Q: The target is bacterial 5-hydroxyisourate hydrolase: MSHVTTHILDAALGAPARDVPVRLEAASDPGRTSWTTVAEGRTNSDGRVPDLGPDQLSAGYYRVVFDTGAYFAATGQKGFYPEVSIVFDLAEEDQHYHVPLLLSPFAYSTYRGS

The starting nanobody, numbered sequentially along its chain, is: EVQLVESGGGLVQPGGSLRLSCAASGFTFSSYHMSWVRQAPGKGLEWIGVILTGGLTFYNPSLKSLVTISRDNSKNTLYLQMNSLRAEDTATYYCARIADKQNFSVFAEGSIWGQGTTVTVSS

This is the structural model for those sequences.
């Protein structure tokens, strides 16, 4: 299982958001001045990305980037967000990190899941 | 046997308030995310929101100002408080147990639904 996982819910529908492009990036430095792609994928019918990178990552700052613009375009929705980027601190290498997105055309939420 | 039984529906005047209850049995209630969904006559299902095991809530943004979801783990009961009701809120209201801790869509495989309780908003 990937060290970082995500799930996307279309909060206007209460249903998984499928076929959303997602990437995981690692900050190259503590100041987060540049980023390296760790993984890329798309959400499946359950709203999950089956392979979002290695089973073990080093501690550091990461971000999950969701191509919400592509999702809105593909589903015929007029959304405010061309993308959503969620930066988080992977401080403890022995813990799992679940970073979900609850997406609406003009609002989103995230939280640290398990 | 897992059971979810909604109650508290009925006739209410426009502008009124109503609290629905969902009594859960046959499983460890506190271990599951729970959700409310409604279906107006002749319409499709409309997700209302979800409450997580830790109490965090998320709502359909079109309904967020009208509803509040809560749970009482000591009573194995899920609640839906509705205020300022309008005719368009007339629907059958269902509670649901979410199977997955990460995919908390009510439409995901393994979700368990109650039978529903009907709310009619009419003068």
């Amino acid at each position: 299982m990937s060290h970082v996982t995500t799930h996307i819910l279309d909060a206007a529908l209460g249903a998984p958001a499928r076929d959303v492009p997602v990437r995981l990036e690692a900050a190259s430095d503590p100041g987060r001045t540049s980023w390296t792609t760790v993984a890329e994928g798309r959400t499946n019918s359950d709203g999950r990305v089956p392979d979002l990178g290695p089973d073990q990552l080093s501690a550091g700052y990461y971000r999950v980037v969701f191509d919400t613009g592509a999702y809105f375009a593909a589903t015929g929705q007029k959304g405010f967000y061309p993308e959503v980027s969620i930066v988080f601190d992977l401080a403890e290498e022995d813990q799992h990190y679940h970073v979900p997105l609850l997406l609406s055309p003009f609002a989103y939420s995230t939280y640290r899941g398990s | 046997e897992v059971q979810l039984v909604e109650s508290g529906g009925g006739l209410v005047q426009p502008g009124g308030s109503l609290r629905l209850s969902c009594a859960a049995s046959g499983f460890t209630f506190s271990s599951y995310h729970m959700s409310w969904v409604r279906q107006a006559p002749g319409k499709g299902l409309e997700w209302i929101g979800v409450i997580l095991t830790g109490g965090l809530t998320f709502y359909n943004p079109s309904l967020k100002s009208l509803v509040t979801i809560s749970r009482d783990n000591s009573k194995n009961t899920l609640y839906l408080q509705m205020n300022s009701l309008r005719a368009e809120d007339t629907a059958t209201y269902y509670c649901a147990r979410i199977a997955d801790k990460q995919n908390f869509s009510v439409f995901a495989e393994g979700s368990i639904w109650g039978q529903g309780t009907t709310v009619t908003v009419s003068s």

A: All structures and binding changes discussed here are computed predictions, and none is confirmed by measurement.

Q: Does binding to the target get worse or better with the nanobody mutation F58L?

A: Worse, according to the prediction. Phe58, in the binder's CDR2, rests against the target's Leu102, Ser109 and Tyr111. With leucine there, the complex cannot be modelled reliably. Leucine is still hydrophobic, so this patch may need the broad, flat face of a ring. The starting design remains the incumbent, the best so far and the base for each new mutation.

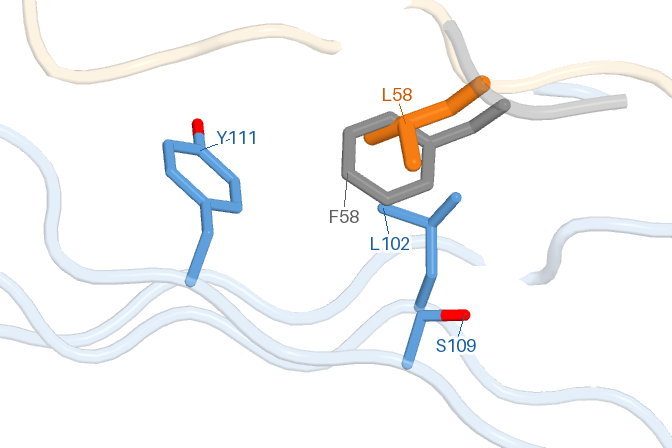
F58L is shown beside target Leu102, Ser109 and Tyr111, with the old side chain gray, the new one orange and the target's residues blue. Only one of the repeated predictions is pictured each time, with dashes for its possible hydrogen bonds; the discussion ignores those that don't recur across predictions.

Q: How does the Q102L design bind compared with the incumbent?

A: It is predicted to bind more weakly. Gln102, in the binder's CDR3, hydrogen-bonds to the target's Arg48 and lies against its His98. The leucine design has no dependable placement on the target. Leucine is similar in bulk but cannot form side-chain hydrogen bonds, which probably matters in such polar surroundings.

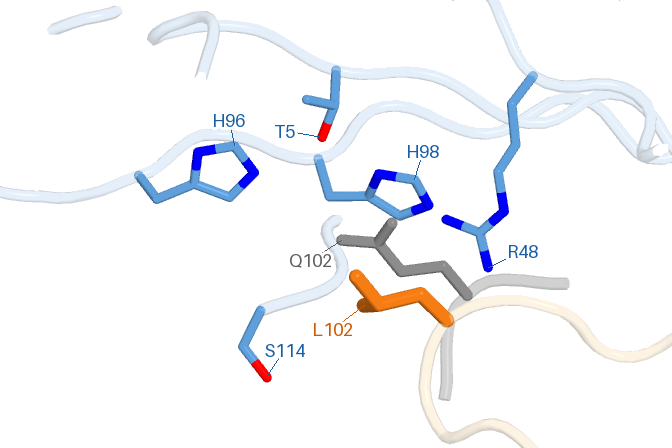
Q102L is shown with target residues including Arg48, His98 and Ser114.

Q: How does Y59R compare with the incumbent in affinity?

A: Its predicted affinity falls short. The binder's Tyr59, in CDR2, only grazes target Ala11, and the arginine design gives no trustworthy model of the complex. So slight a contact does not explain the loss.

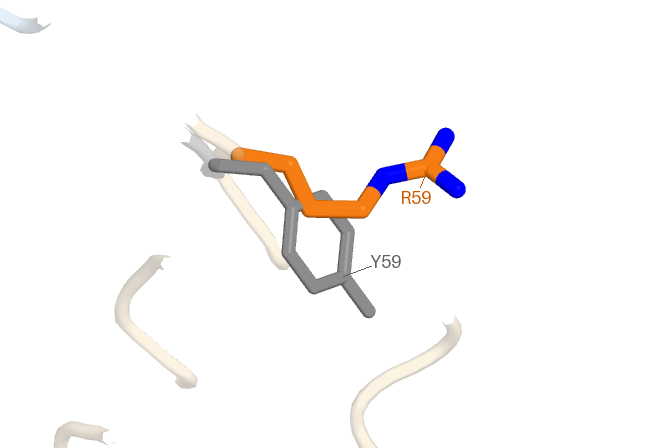
Y59R is shown with no target residue near enough to be drawn.

Q: How does N103D change binding?

A: It erodes predicted binding. Asn103, in CDR3, sits against target His7 and hydrogen-bonds both to it and to the backbone of target Asp46. No reliable arrangement emerges for aspartate. It has nearly the same shape, but trades a hydrogen-bond donor for a negative charge, plausibly a poor exchange next to Asp46.

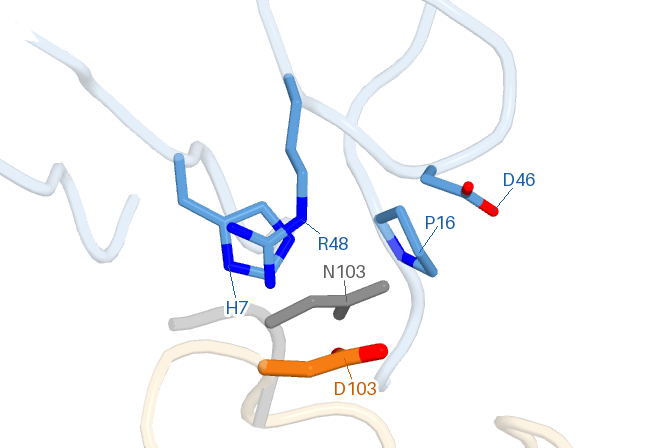
N103D is shown among target His7, Pro16, Asp46 and Arg48.

Q: Would V106Q make a stronger or weaker binder?

A: Weaker, as modelled. Val106, in CDR3, makes only glancing contact with target Gly14, and where the glutamine design would sit is uncertain. A longer, flexible side chain might disturb the loop, but the contacts offer no clear reason.

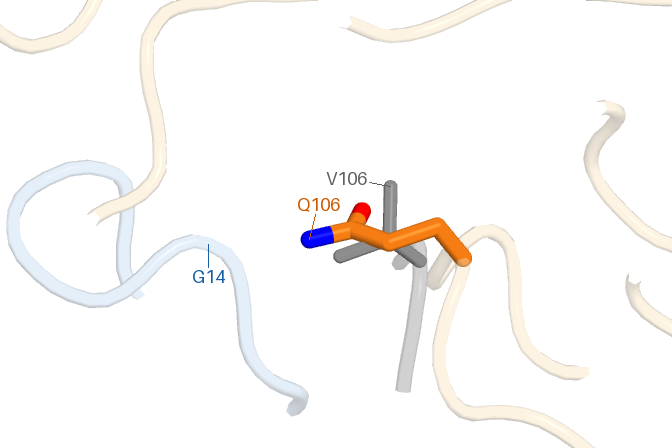
V106Q is shown near target Gly14, with the variant laid onto the earlier design's pose.

Q: What should S105H do to complex formation?

A: Complex formation is predicted to be disfavoured. The binder's Ser105, in CDR3, hydrogen-bonds to the backbone of target Gly14 and nestles against Ala15 and Pro16 on the same strand. The histidine design cannot be placed with confidence. Its ring is probably too large for a spot so close to the target's main chain.

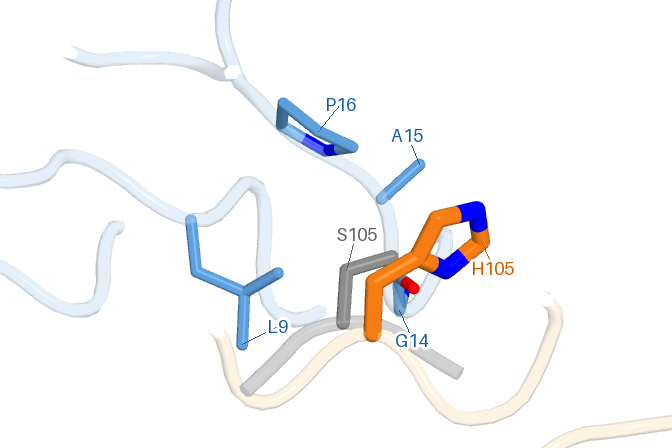
S105H is shown beside target Leu9, Gly14, Ala15 and Pro16.

Q: Does binding get worse or better with N103S?

A: Worse, the prediction says, and the bound structure becomes uncertain. Serine is neutral and can donate a hydrogen bond, but it may be too short to link target His7 and the Asp46 backbone as asparagine does. That suggests avoiding a negative charge is not enough at this position.

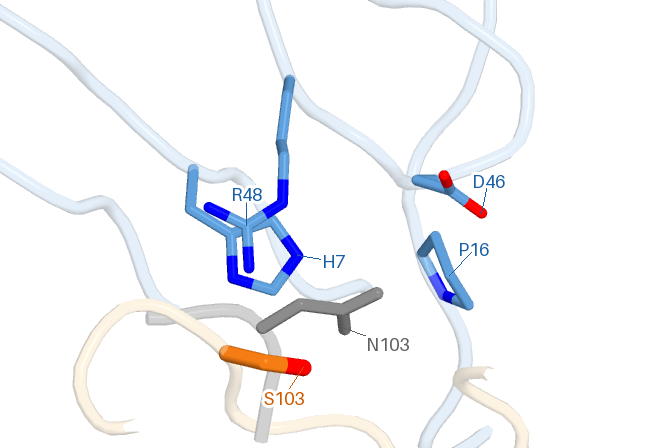
N103S is shown with target His7, Pro16, Asp46 and Arg48.

Q: Describe how the F107Y design binds compared with the incumbent.

A: It is predicted to bind more tightly, and it becomes the incumbent. Tyr107, in CDR3, covers target Gly14 and Ala15 just as phenylalanine does. The new contacts appear in the binder's framework: Trp47 gains a backbone-to-backbone hydrogen bond with target Ala12 and touches target Leu13, while Pro61 meets target Ala107. The added hydroxyl has no evident partner, so it may act by subtly changing how the nanobody sits.

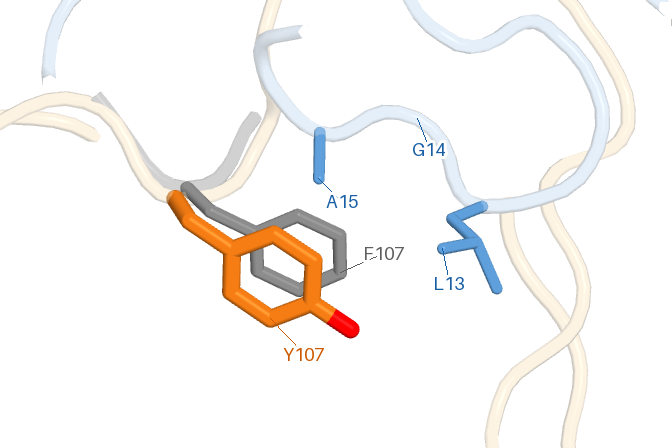
F107Y is shown alongside target Leu13, Gly14 and Ala15.

Q: With F107Y carried forward, how does S105W compare in affinity?

A: It falls far short of the incumbent's predicted affinity. Serine's small hydroxyl reaches the backbone of target Gly14, whereas the tryptophan design finds no convincing fit. Together with the histidine result, this points to little room for rings beside target Ala15 and Pro16.

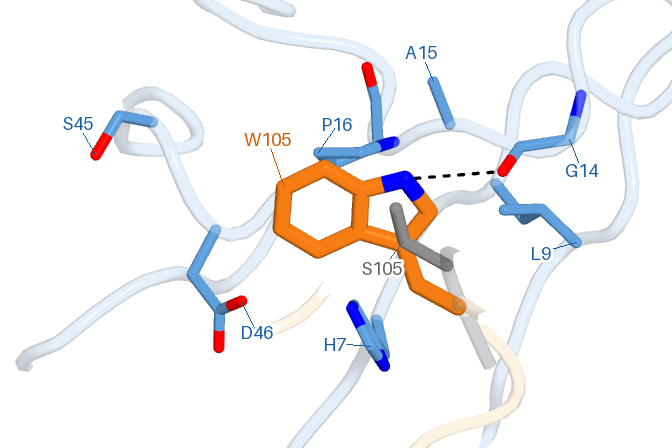
S105W is shown with target residues including Gly14, Ala15, Pro16 and Asp46.

Q: Briefly, how does N103D change binding in this background?

A: It is predicted to erode binding severely. Asparagine's bonds to target His7 and the Asp46 backbone are again at stake, and aspartate again leaves the complex poorly defined. The binder's Tyr107 does not appear to compensate.

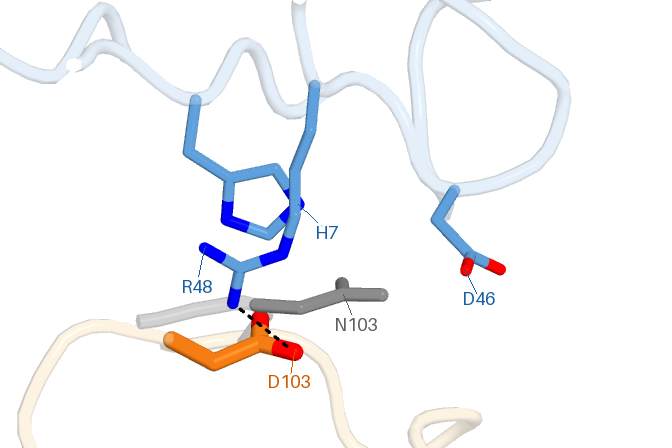
N103D is shown next to target His7, Asp46 and Arg48.

Q: If V106P is made, is the result a stronger or weaker binder?

A: Much stronger, by prediction, making this the new incumbent. In the F107Y design, Val106 shares a backbone-to-backbone hydrogen bond with target Gly14, which proline merely brushes. Elsewhere, the binder's Asn60 now touches target Ala12 and hydrogen-bonds to its backbone, and Pro61 trades target Ala107 for Ala11. The hydrogen bonds from binder Trp47 to target Ala12 and from binder Asn103 to target His7 disappear. This exchange hardly accounts for so large a gain. Proline restricts the backbone, so it may hold CDR3 in a shape that suits the target.

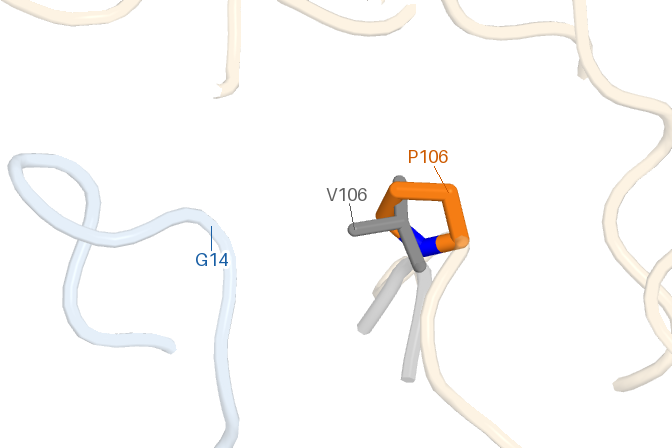
V106P is shown beside target Gly14.

Q: With F107Y and V106P in place, what is the outcome of Q102T for complex formation?

A: It is predicted to be strongly disfavoured. In the incumbent, Gln102 lies against target His98 and hydrogen-bonds to target Arg48 and the backbone of Ser114. The threonine design yields no reliable complex. Although polar, threonine is short and branched, and probably cannot reach those partners.

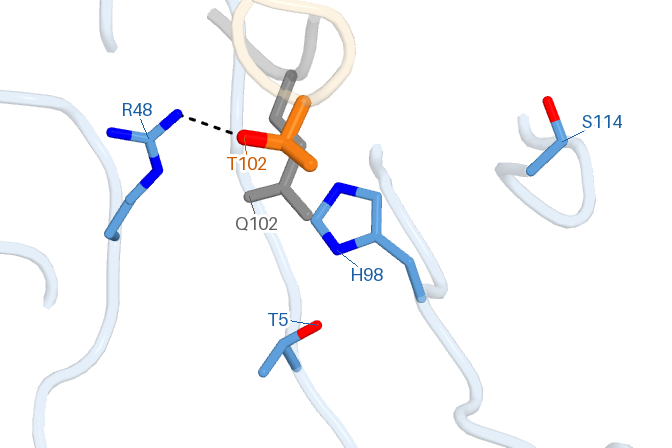
Q102T is shown among target Thr5, Arg48, His98 and Ser114.

Q: Does N103D make binding worse or better now that the loop carries proline?

A: Far worse, as computed. Here the binder's Asn103 only leans on target His7, yet replacing it still leaves no credible bound structure. Lost hydrogen bonds therefore seem an incomplete explanation, and a negative charge may be costly in itself at this site.

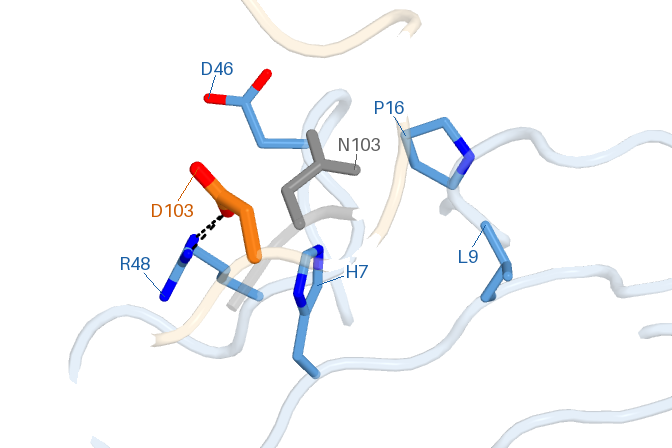
N103D is shown with target His7, Leu9, Pro16, Asp46 and Arg48.

Q: How does the Q102D design bind relative to the incumbent?

A: It is expected to bind much more weakly. Aspartate keeps the contact with target His98 but loses glutamine's hydrogen bonds to target Arg48 and the Ser114 backbone. The binder's Pro61 also parts from target Ala11. An acid near arginine might seem attractive, but this one forms no salt bridge in the model, perhaps because it is too short.

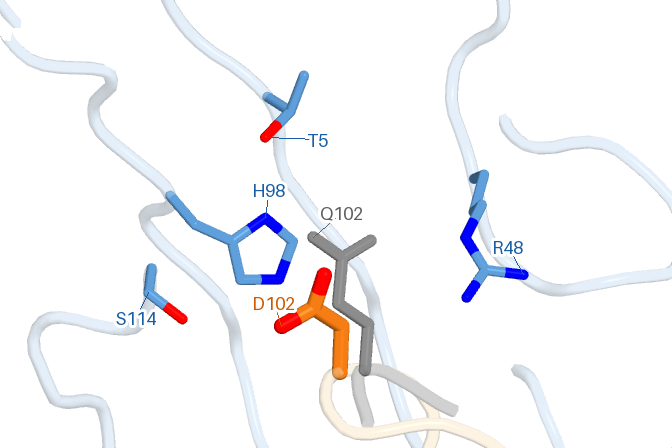
Q102D is shown beside target Thr5, Arg48, His98 and Ser114.

Q: How does the affinity of F58Y compare with the incumbent's?

A: It is predicted to fall far short. Tyrosine still meets target Leu102 and Ser109 but loses Tyr111. The binder's Leu52 and Leu56 lose that same target residue, and its Asn60 no longer rests against target Ala12. The extra hydroxyl seems to disrupt the hydrophobic cluster that CDR2 forms around Tyr111. The same substitution can thus help at binder position 107 and hurt at 58.

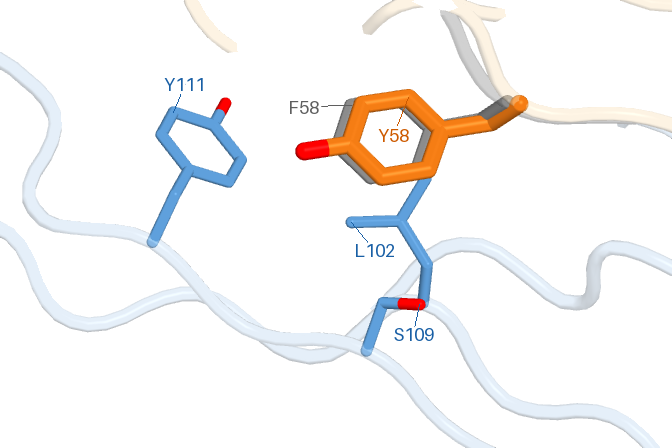
F58Y is shown with target Leu102, Ser109 and Tyr111.

Q: In short, what does S105T do to binding?

A: It boosts predicted binding, and this design takes over as the incumbent. Like serine, threonine hydrogen-bonds to the backbone of target Gly14 and touches target Pro16. Nearby, the binder's Asn103 regains its hydrogen bond to target His7. Threonine keeps the hydroxyl and adds only a methyl group, which may steady the loop without the crowding expected of histidine or tryptophan.

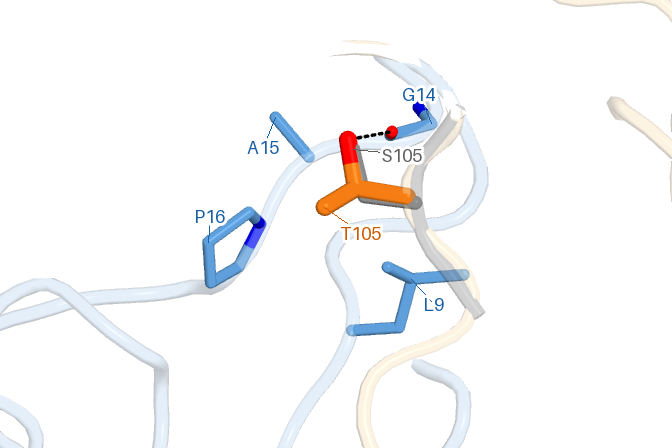
S105T is shown alongside target Leu9, Gly14, Ala15 and Pro16.

Q: With S105T also kept, would F104I give a stronger or weaker binder?

A: A much weaker one, the prediction indicates. Phe104, in CDR3, presses against target Leu102 and Tyr111, the patch that the binder's Phe58 also covers. The isoleucine design has no well-defined position on the target. As with F58L, a branched aliphatic side chain seems a poor substitute for an aromatic face.

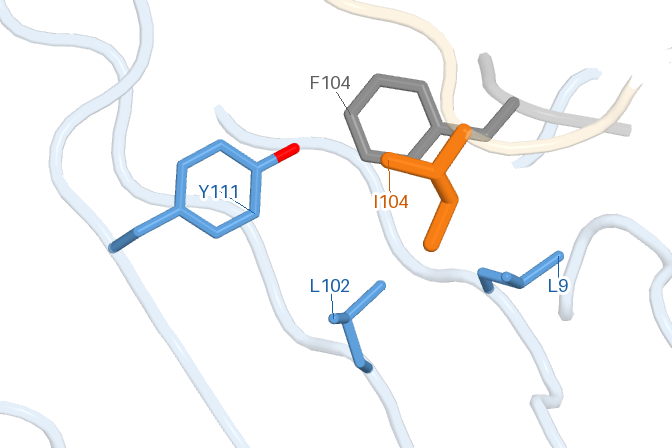
F104I is shown near target Leu9, Leu102 and Tyr111.

Q: Predict the effect of N103L on complex formation.

A: Complex formation is predicted to be heavily disfavoured. The incumbent's Asn103 hydrogen-bonds to target His7 and the Asp46 backbone. Leucine's side chain can make neither bond, and its placement is uncertain. With aspartate and serine also faring poorly, the site appears to need a neutral polar group with asparagine's reach.

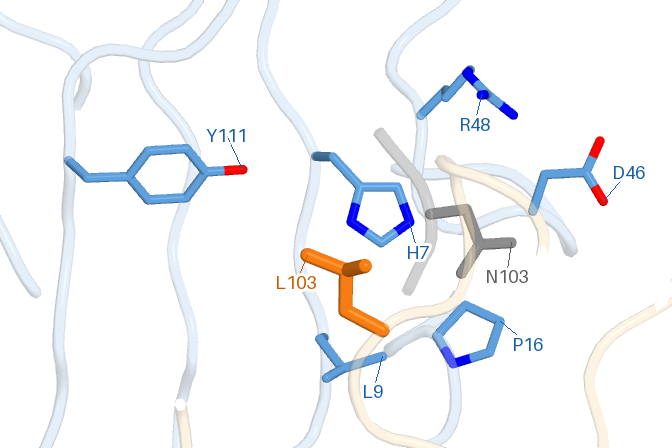
N103L is laid onto the earlier design's pose, with target residues including His7, Asp46 and Arg48.

Q: Does binding get worse or better with Q102L on this incumbent?

A: Far worse, as predicted. Gln102 here contacts target His98 and hydrogen-bonds to the backbone of target Ser114, while leucine again gives no dependable complex. Glutamine is preferred even without a modelled bond to target Arg48, which suggests that its amide matters beyond that one partner.

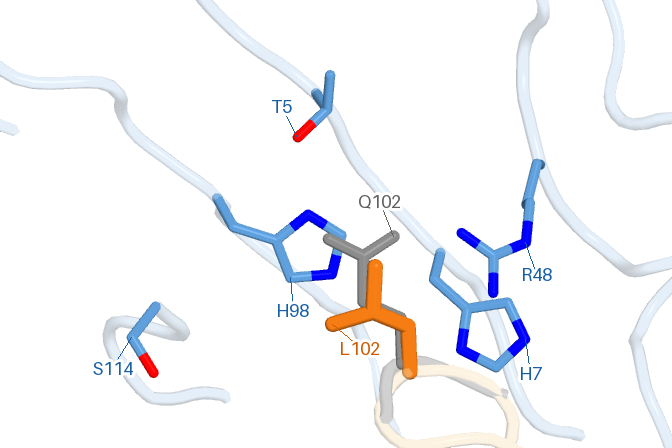
Q102L is shown among target Thr5, His7, Arg48, His98 and Ser114.

Q: Which design comes out best overall?

A: The one combining S105T, V106P and F107Y. It is predicted to bind far better than the starting nanobody, with moderate confidence in its modelled interface. Its sequence is: EVQLVESGGGLVQPGGSLRLSCAASGFTFSSYHMSWVRQAPGKGLEWIGVILTGGLTFYNPSLKSLVTISRDNSKNTLYLQMNSLRAEDTATYYCARIADKQNFTPYAEGSIWGQGTTVTVSS

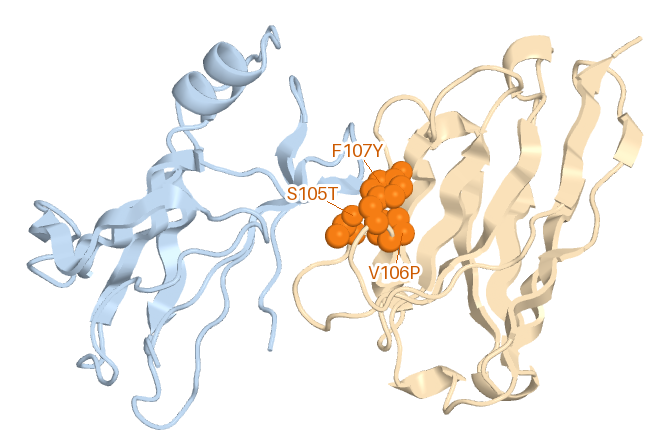
The whole final complex is shown with the target pale blue, the binder pale orange and the side chains that differ from the start as orange spheres.

Q: What does this target want from a binder?

A: The predictions favour hydrophobic cover for the target's Leu102 and Tyr111, supplied by phenylalanines at binder positions 58 and 104, with Leu52 and Leu56 also meeting Tyr111. In the polar region they favour neutral amides: binder Gln102 by target His98 and Ser114, and binder Asn103 between target His7 and Asp46. The binder's Asp100 adds a salt bridge to target Arg48, though no mutation tests its contribution.

Along the target's stretch from Ala11 to Pro16, they favour a small hydroxyl-bearing residue at binder position 105, preferably threonine, followed by proline and tyrosine. Framework residues Trp47, Asn60 and Pro61 also touch this stretch. The favourable mutations add no direct contacts of their own, so their benefit probably lies in loop shape and seating.

The predictions argue against bulky rings at binder position 105, aliphatic replacements at 58 or 104, and an added hydroxyl at 58. They also disfavour shorter, acidic or hydrophobic substitutes for the amides at 102 and 103 and, for less clear reasons, arginine at 59 and glutamine at 106.